The target was the regulatory chain of an archaeal aspartate carbamoyltransferase.

Target sequence: MVRELKITPIKNGTVIDHIGNGLALEVLRIIGIKELDKDSTVSIALHVRSGKIGWKDMVKVENMELSPRKVNAIALLAPTATISIIRDYRVQEKRSVDLPERIFGIVKCPNPSCISNQSEPVESQFHVLRRGPVVLSCAYCERQVDEFLKHLA

Starting minibinder: NNLGEAIVAKMQLVLKEQQRQLKNGAAKIKLIPDEEDGSYIIQFKLAEDVEGIMKVLRRIDREVKELLAAN

Predicted complex (target, then binder):
Amino acid sequence: MVRELKITPIKNGTVIDHIGNGLALEVLRIIGIKELDKDSTVSIALHVRSGKIGWKDMVKVENMELSPRKVNAIALLAPTATISIIRDYRVQEKRSVDLPERIFGIVKCPNPSCISNQSEPVESQFHVLRRGPVVLSCAYCERQVDEFLKHLA
Amino acid sequence: NNLGEAIVAKMQLVLKEQQRQLKNGAAKIKLIPDEEDGSYIIQFKLAEDVEGIMKVLRRIDREVKELLAAN
């Protein structure tokens, strides 16, 4: 039986649940907590038993909204994750992440000649070629990346 | 269980050491352990020294992962 966590409810914010065990800090980096209001409370539950995925981490952040690009980055890193939007202490929306066809900004192209690695202001962009295991292809130079964790920006 | 208790003890030691190093610009970091299954909650308010907070969290994460790998 999964034990209920003792986490203080939040009035407004986001819960990222069912993160693969050991990945919570990478998720925090992706959501950019450095950019949040100084009084926002962050709660991280680590090494939690989960009926859905065995063991999980969870992140809850006050007054945070996730951009679509950040949601896509979370989908890449934590494909089992669910995201809940909290408004006025209630779940406004809850959804499982889904890996999109294109990934922007989170992965650096390993080709040093790629236009995304030059002084020009071109953001990285990858197509998802395969999902199990994930293989990415650069949208500019077509270089394939099959171990994207080694190339996180 | 014994692993859960070891994780909680390690986290408390790391927080105690790091809290002293952060006291002049510190965020308050609260640890809420659950010794039954080794789960734990880290709670903090964001502050000026987000980089310092992240360094503490990374050290905690590394120490806990080492305990999990050893067991």

Every structure and binding outcome here was predicted by computation, and none was measured.

The first mutant combined F44Y and L68Q, and predicted affinity fell below that of the starting design, the initial reference. F44, on the binder's second strand, had paired its backbone with target V42 and packed against it, while L68, on the second helix, had rested on target H47. The mutant could not be placed reliably, so neither mutation could be singled out.

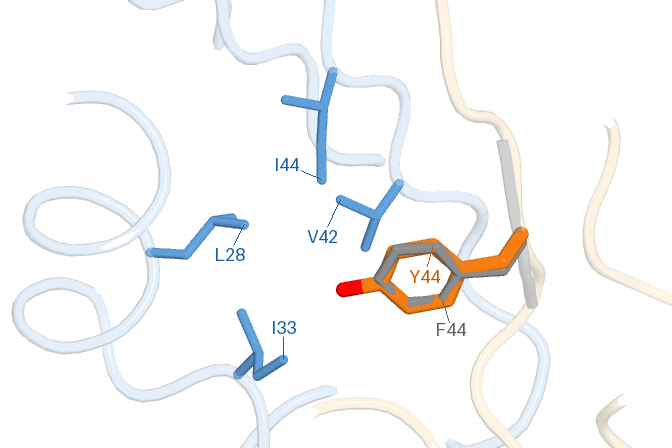
F44Y is shown with the old side chain gray, the new one orange, and target L28, I33, V42 and I44 blue. Each close-up shows one of several predicted models, with close polar atoms joined by dashes; the text goes by what most predictions agree on, which may be fewer bonds.

Pairing F44Y with K65T was also predicted to be damaging. Binder K65 had reached from the second helix to hydrogen-bond with the backbone of target G22. Again no convincing complex emerged. Suspicion fell on the shared tyrosine, whose hydroxyl might suit a hydrophobic site poorly, but it was never tested alone.

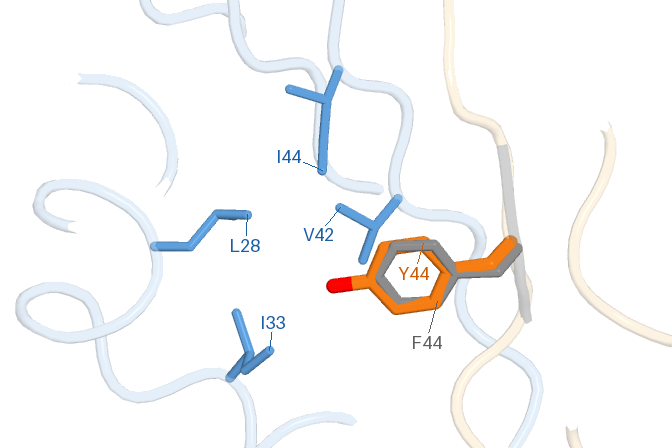
F44Y is shown beside target L28, I33, V42 and I44.

With D34Q and I42N, predicted affinity fell sharply. D34, on the binder's first strand, had formed a salt bridge with target R3. I42, on the second, had paired with the backbone of target I44 and leaned on target L46. Losing the charge or putting an amide against those nonpolar residues could have hurt, but the model was too uncertain to say which.

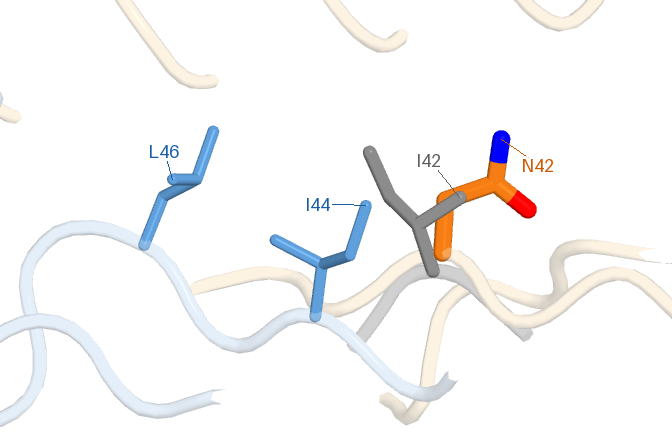
I42N appears with target I44 and L46.

F44P alone lowered predicted affinity. Proline still touched target V42, but it has no amide hydrogen to donate, and the backbone bond to that residue disappeared. Nearby, binder L46 lost its backbone bonds to target K38 and S40, suggesting that this end of the strand pairing had come loose.

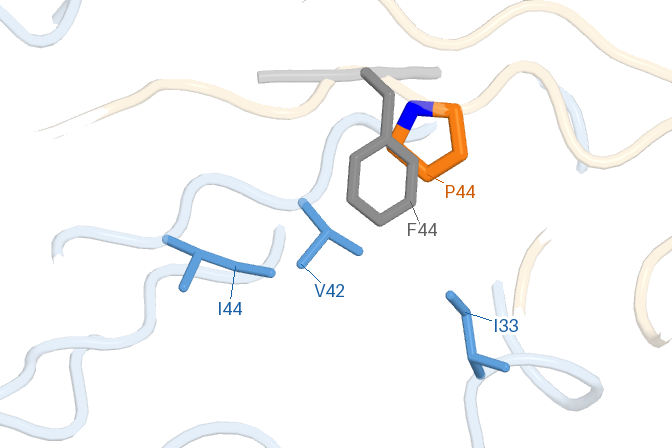
F44P is drawn against target I33, V42 and I44.

The combination of D37E, Y40W and I41L was predicted to be tolerated, and the reference stayed. Binder loop residue 37 remained at the fringe of the interface, and tryptophan kept the tyrosine's backbone bond and packing with target L46. Binder I41 had contacted target K6, I7 and A45, whereas leucine retained only I7, at no evident net cost.

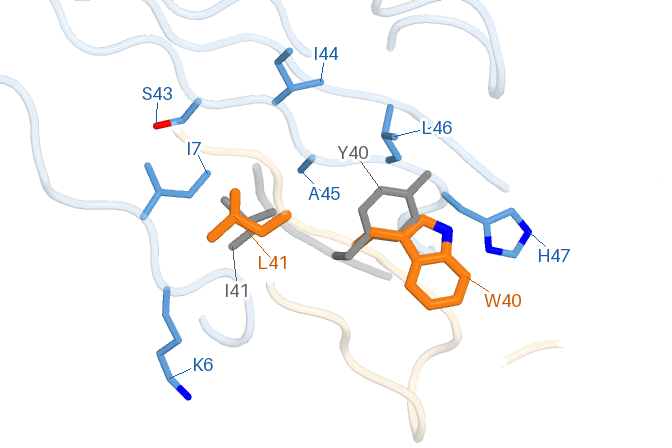
I41L and Y40W are shown with target K6, I7 and S43 through H47.

L57D was predicted to be severely damaging. The leucine had projected from the binder's second helix onto target L25, and the mutant had no dependable binding mode. The likely cause was the expense of stripping water from a carboxylate to bury it against a hydrophobic surface.

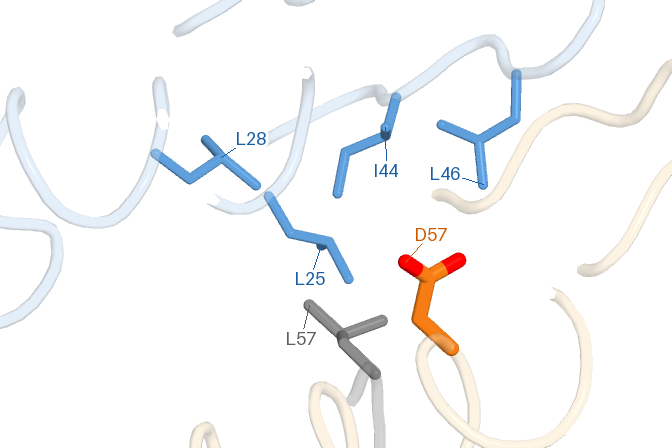
L57D appears among target L25, L28, I44 and L46.

Predicted affinity held steady with Y40I and V50Q, which were not kept. Isoleucine preserved the backbone bond and packing with target L46, so binder position 40 did not seem to need a ring. On the second helix, glutamine only grazed target I33 and K34, where valine had packed.

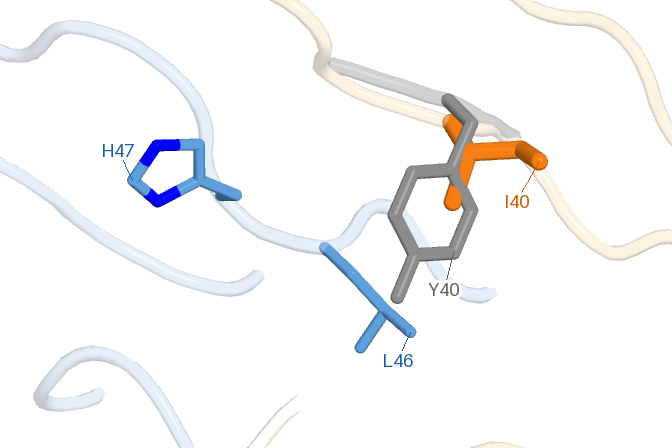
Y40I is shown next to target L46 and H47.

A mutant carrying D34R, E36D and S39P also left predicted affinity about the same. Reversing the charge at binder position 34 removed the salt bridge to target R3, proline gave up the serine's contact with target V48, and loop residue 36 stayed unengaged. Those lost contacts looked dispensable, and the starting design remained the reference.

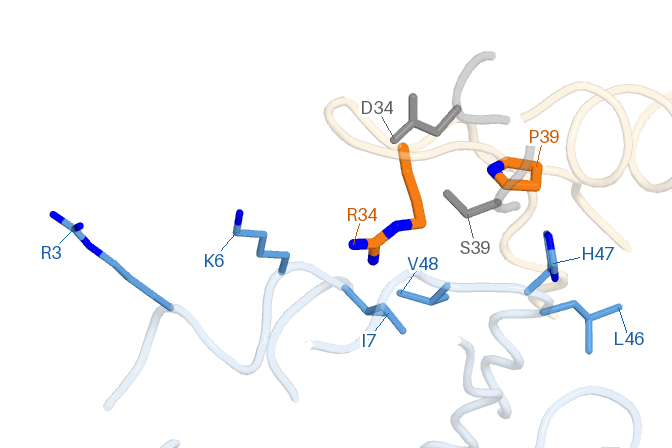
S39P and D34R are drawn with target R3, K6, I7, L46, H47 and V48.

D37T raised predicted affinity and became the reference. The aspartate in this binder loop had only brushed target H47, R49 and W55, whereas threonine settled against target V48, plausibly helped by its methyl group and lack of charge. Other contacts rearranged too: binder M11 met target L46, and binder E36 formed a salt bridge with target K60, so the benefit may have been partly indirect.

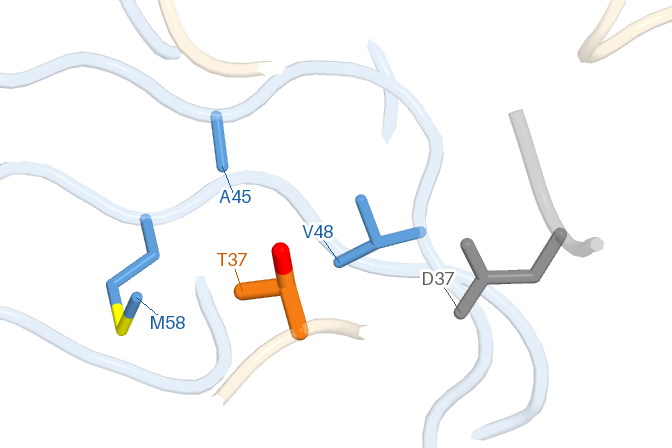
D37T is shown near target A45, V48 and M58, with the old binder superimposed on the new pose.

Adding E36P, F44N and K45E sent predicted affinity steeply down. In the reference, these binder positions had supplied, respectively, the salt bridge to target K60, packing against target I33 and V42, and contact with target T41. Loss of the phenyl ring was a plausible cause, but with three mutations and no trustworthy placement, that remained a guess.

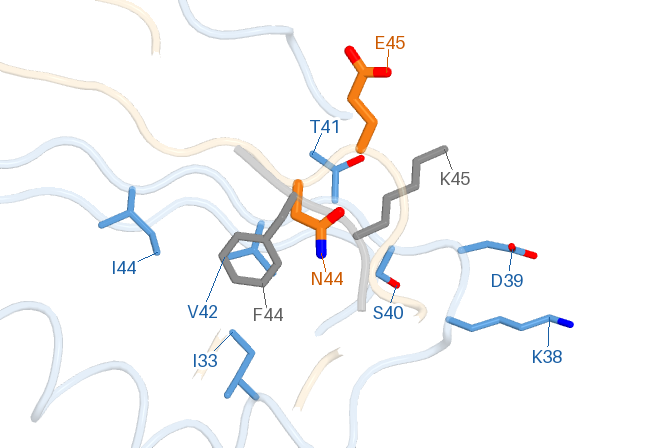
F44N and K45E appear with target I33, K38 through V42, and I44.

Together, E35D and I42M were predicted to be advantageous, and both were carried forward. The binder's loop glutamate had hardly reached the target's N-terminal segment, but the shorter aspartate lay against target L5 and K6 and hydrogen-bonded to the K6 backbone. Methionine kept the backbone pairing with target I44 and added packing against target I44 and L46, perhaps through its greater reach. Either mutation could have supplied the gain.

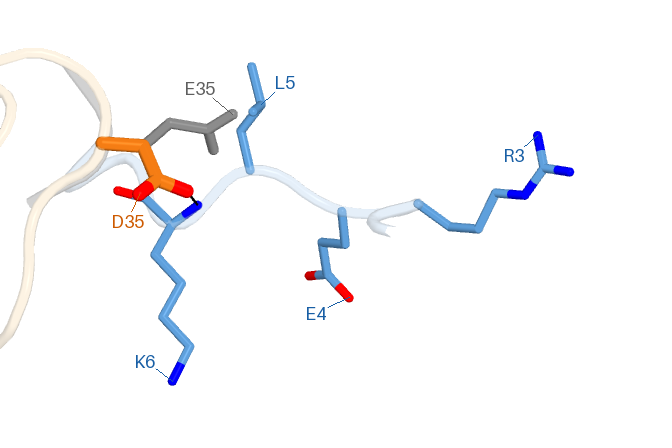
E35D is shown alongside target R3, E4, L5 and K6.

D35E, S39A and M54E made little difference to predicted affinity and were not retained. Restoring glutamate at binder position 35 lost the contacts with target L5 and K6, while alanine sat more closely on target V48 than serine had, a possible compensation. On the second helix, E54 still lay against target I33 despite its charge.

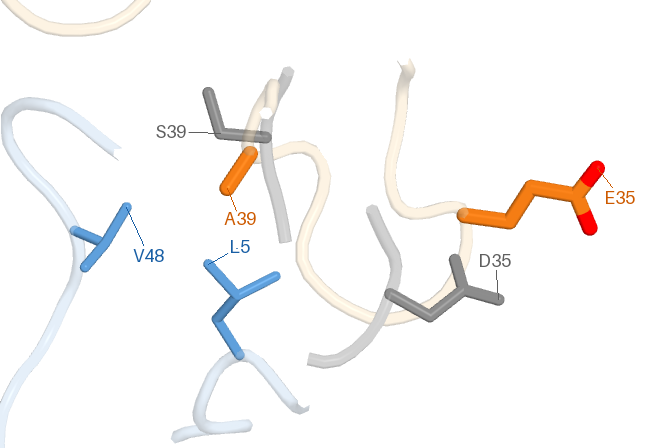
D35E and S39A are drawn with target L5 and V48, the old binder overlaid on the new pose.

Predicted affinity fell with K65T and L68T. In this reference, binder K65 formed a salt bridge with target E26, and binder L68 touched target N21 and H47. Of these contacts, only the one with H47 survived. Threonine's short reach and modest helix propensity could have mattered at either position.

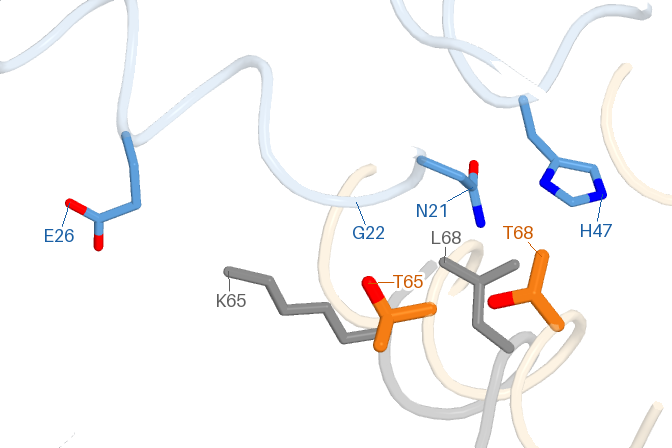
L68T and K65T appear opposite target N21, G22, E26 and H47.

The mutant with D35E, M42L and D61E was predicted to be damaging. Binder residue 35 again let go of target L5 and K6, and leucine kept the backbone bond but lost methionine's packing against target I44 and L46. A new salt bridge from binder E61, on the second helix, to target R29 did not rescue it. Since D35E had been tolerated in other company, M42L was a reasonable but unproven suspect.

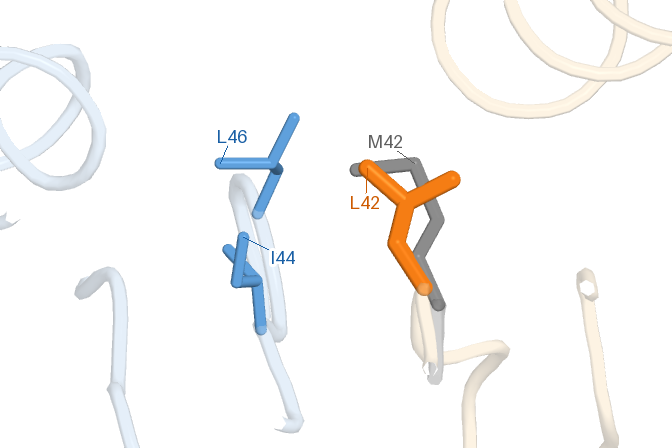
M42L is shown beside target I44 and L46.

With P33G, Y40L and Q43E, predicted affinity rose, giving a new reference. Binder Q43 had contacted target T41 and S43; glutamate kept the S43 hydrogen bond and added bonds to target T8, including its backbone, as suits a good acceptor. Leucine restored the backbone bond and packing with target L46, which tyrosine had by then lost, and glycine gave up proline's contact with target K6. The whole binder also shifted, bringing its T37 against target R49 and W55, so credit could not be assigned to one mutation.

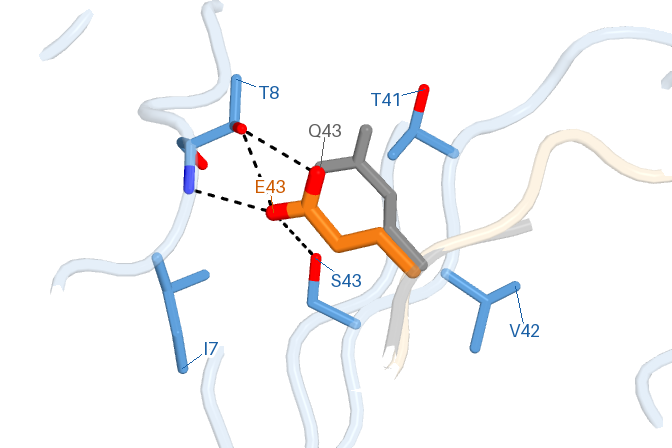
Q43E is drawn with target I7, T8, T41, V42 and S43.

Binder L46Y was predicted to be tolerated, without displacing the reference. At the end of the second strand, tyrosine kept leucine's packing against target I33 and L36 and its backbone bonds to target D39 and S40. It also packed against target K34 and S40 and hydrogen-bonded to the K34 backbone. Why this brought no gain was unclear from the contacts.

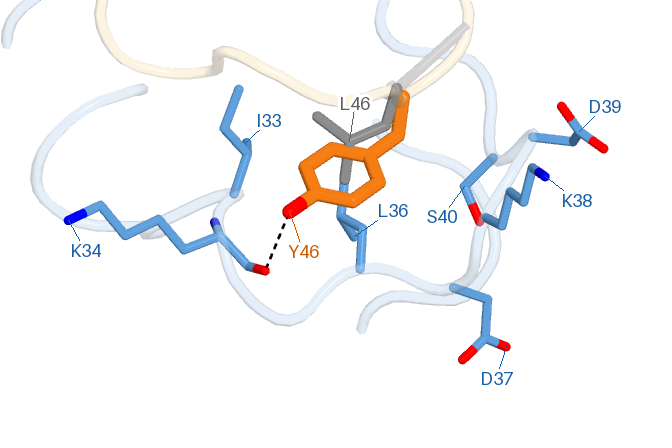
Binder L46Y appears with target I33, K34 and L36 through S40.

T37R, E43Q and L57I together caused a large fall in predicted affinity. Arginine kept contact with target W55 but lost target R49, possibly through charge repulsion. Glutamine still bonded to target S43 but no longer to T8, and isoleucine retained leucine's contacts with target L25 and I44. The lost contacts pointed toward the first two mutations, though they did not fully explain so large a drop.

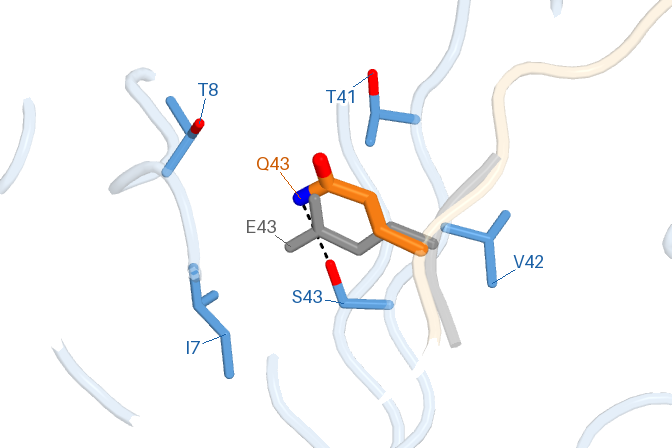
E43Q is shown with target I7, T8, T41, V42 and S43.

E48A left predicted affinity essentially unchanged and was not adopted. It removed a salt bridge between a binder loop and target K38, and alanine made no lasting contact in its place. Water competes well for exposed charges, which may be why this pair seemed to contribute little.

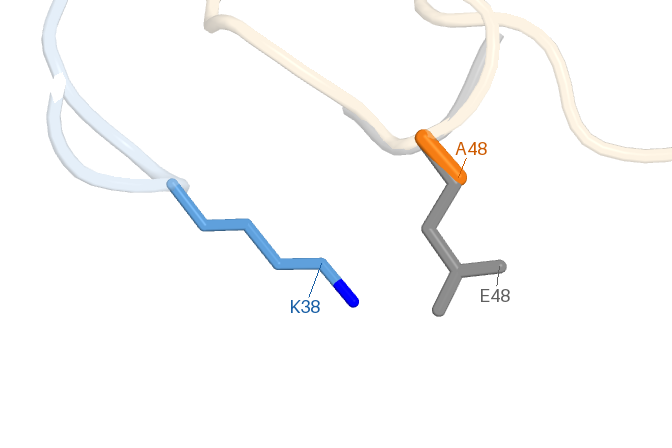
E48A is drawn beside target K38.

The best design overall was therefore the fifteenth mutant, carrying P33G, E35D, D37T, Y40L, I42M and Q43E, with a predicted affinity far above that of the start and a confidently modelled interface.

Final sequence: NNLGEAIVAKMQLVLKEQQRQLKNGAAKIKLIGDDETGSLIMEFKLAEDVEGIMKVLRRIDREVKELLAAN

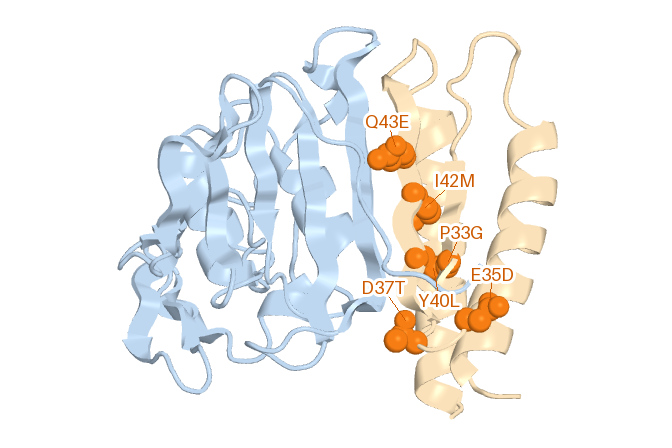
The final complex is shown with the target pale blue, the binder pale orange, and the side chains that differ from the start as orange spheres.

The predictions favored a binder whose second strand paired with the target from D39 to L46, through the backbone of binder residues 40, 42, 44 and 46, each with a hydrophobic side chain. Phenylalanine fared best at 44, and the best designs had methionine at 42, while 40 and 46 accepted aliphatic or aromatic residues. Alongside, the binder's second helix covered target L25, L28 and I33, with a nonpolar residue at 57 its clearest requirement. Binder K65 and L68, near target G22 and H47, did better than a pair of threonines.

At the polar margins, the models favored threonine at binder position 37, the only gain isolated by a single mutation, and less certainly a glutamate at 43 able to reach target T8 and S43. Binder D35 was carried along, but its contacts did not persist in the final model, and salt bridges to target R3 and K38 appeared expendable. The clearest things to avoid were proline at binder position 44 and aspartate at 57. Tyrosine or asparagine at 44 and asparagine at 42 also looked unfavorable, although each was seen only in combination with other mutations.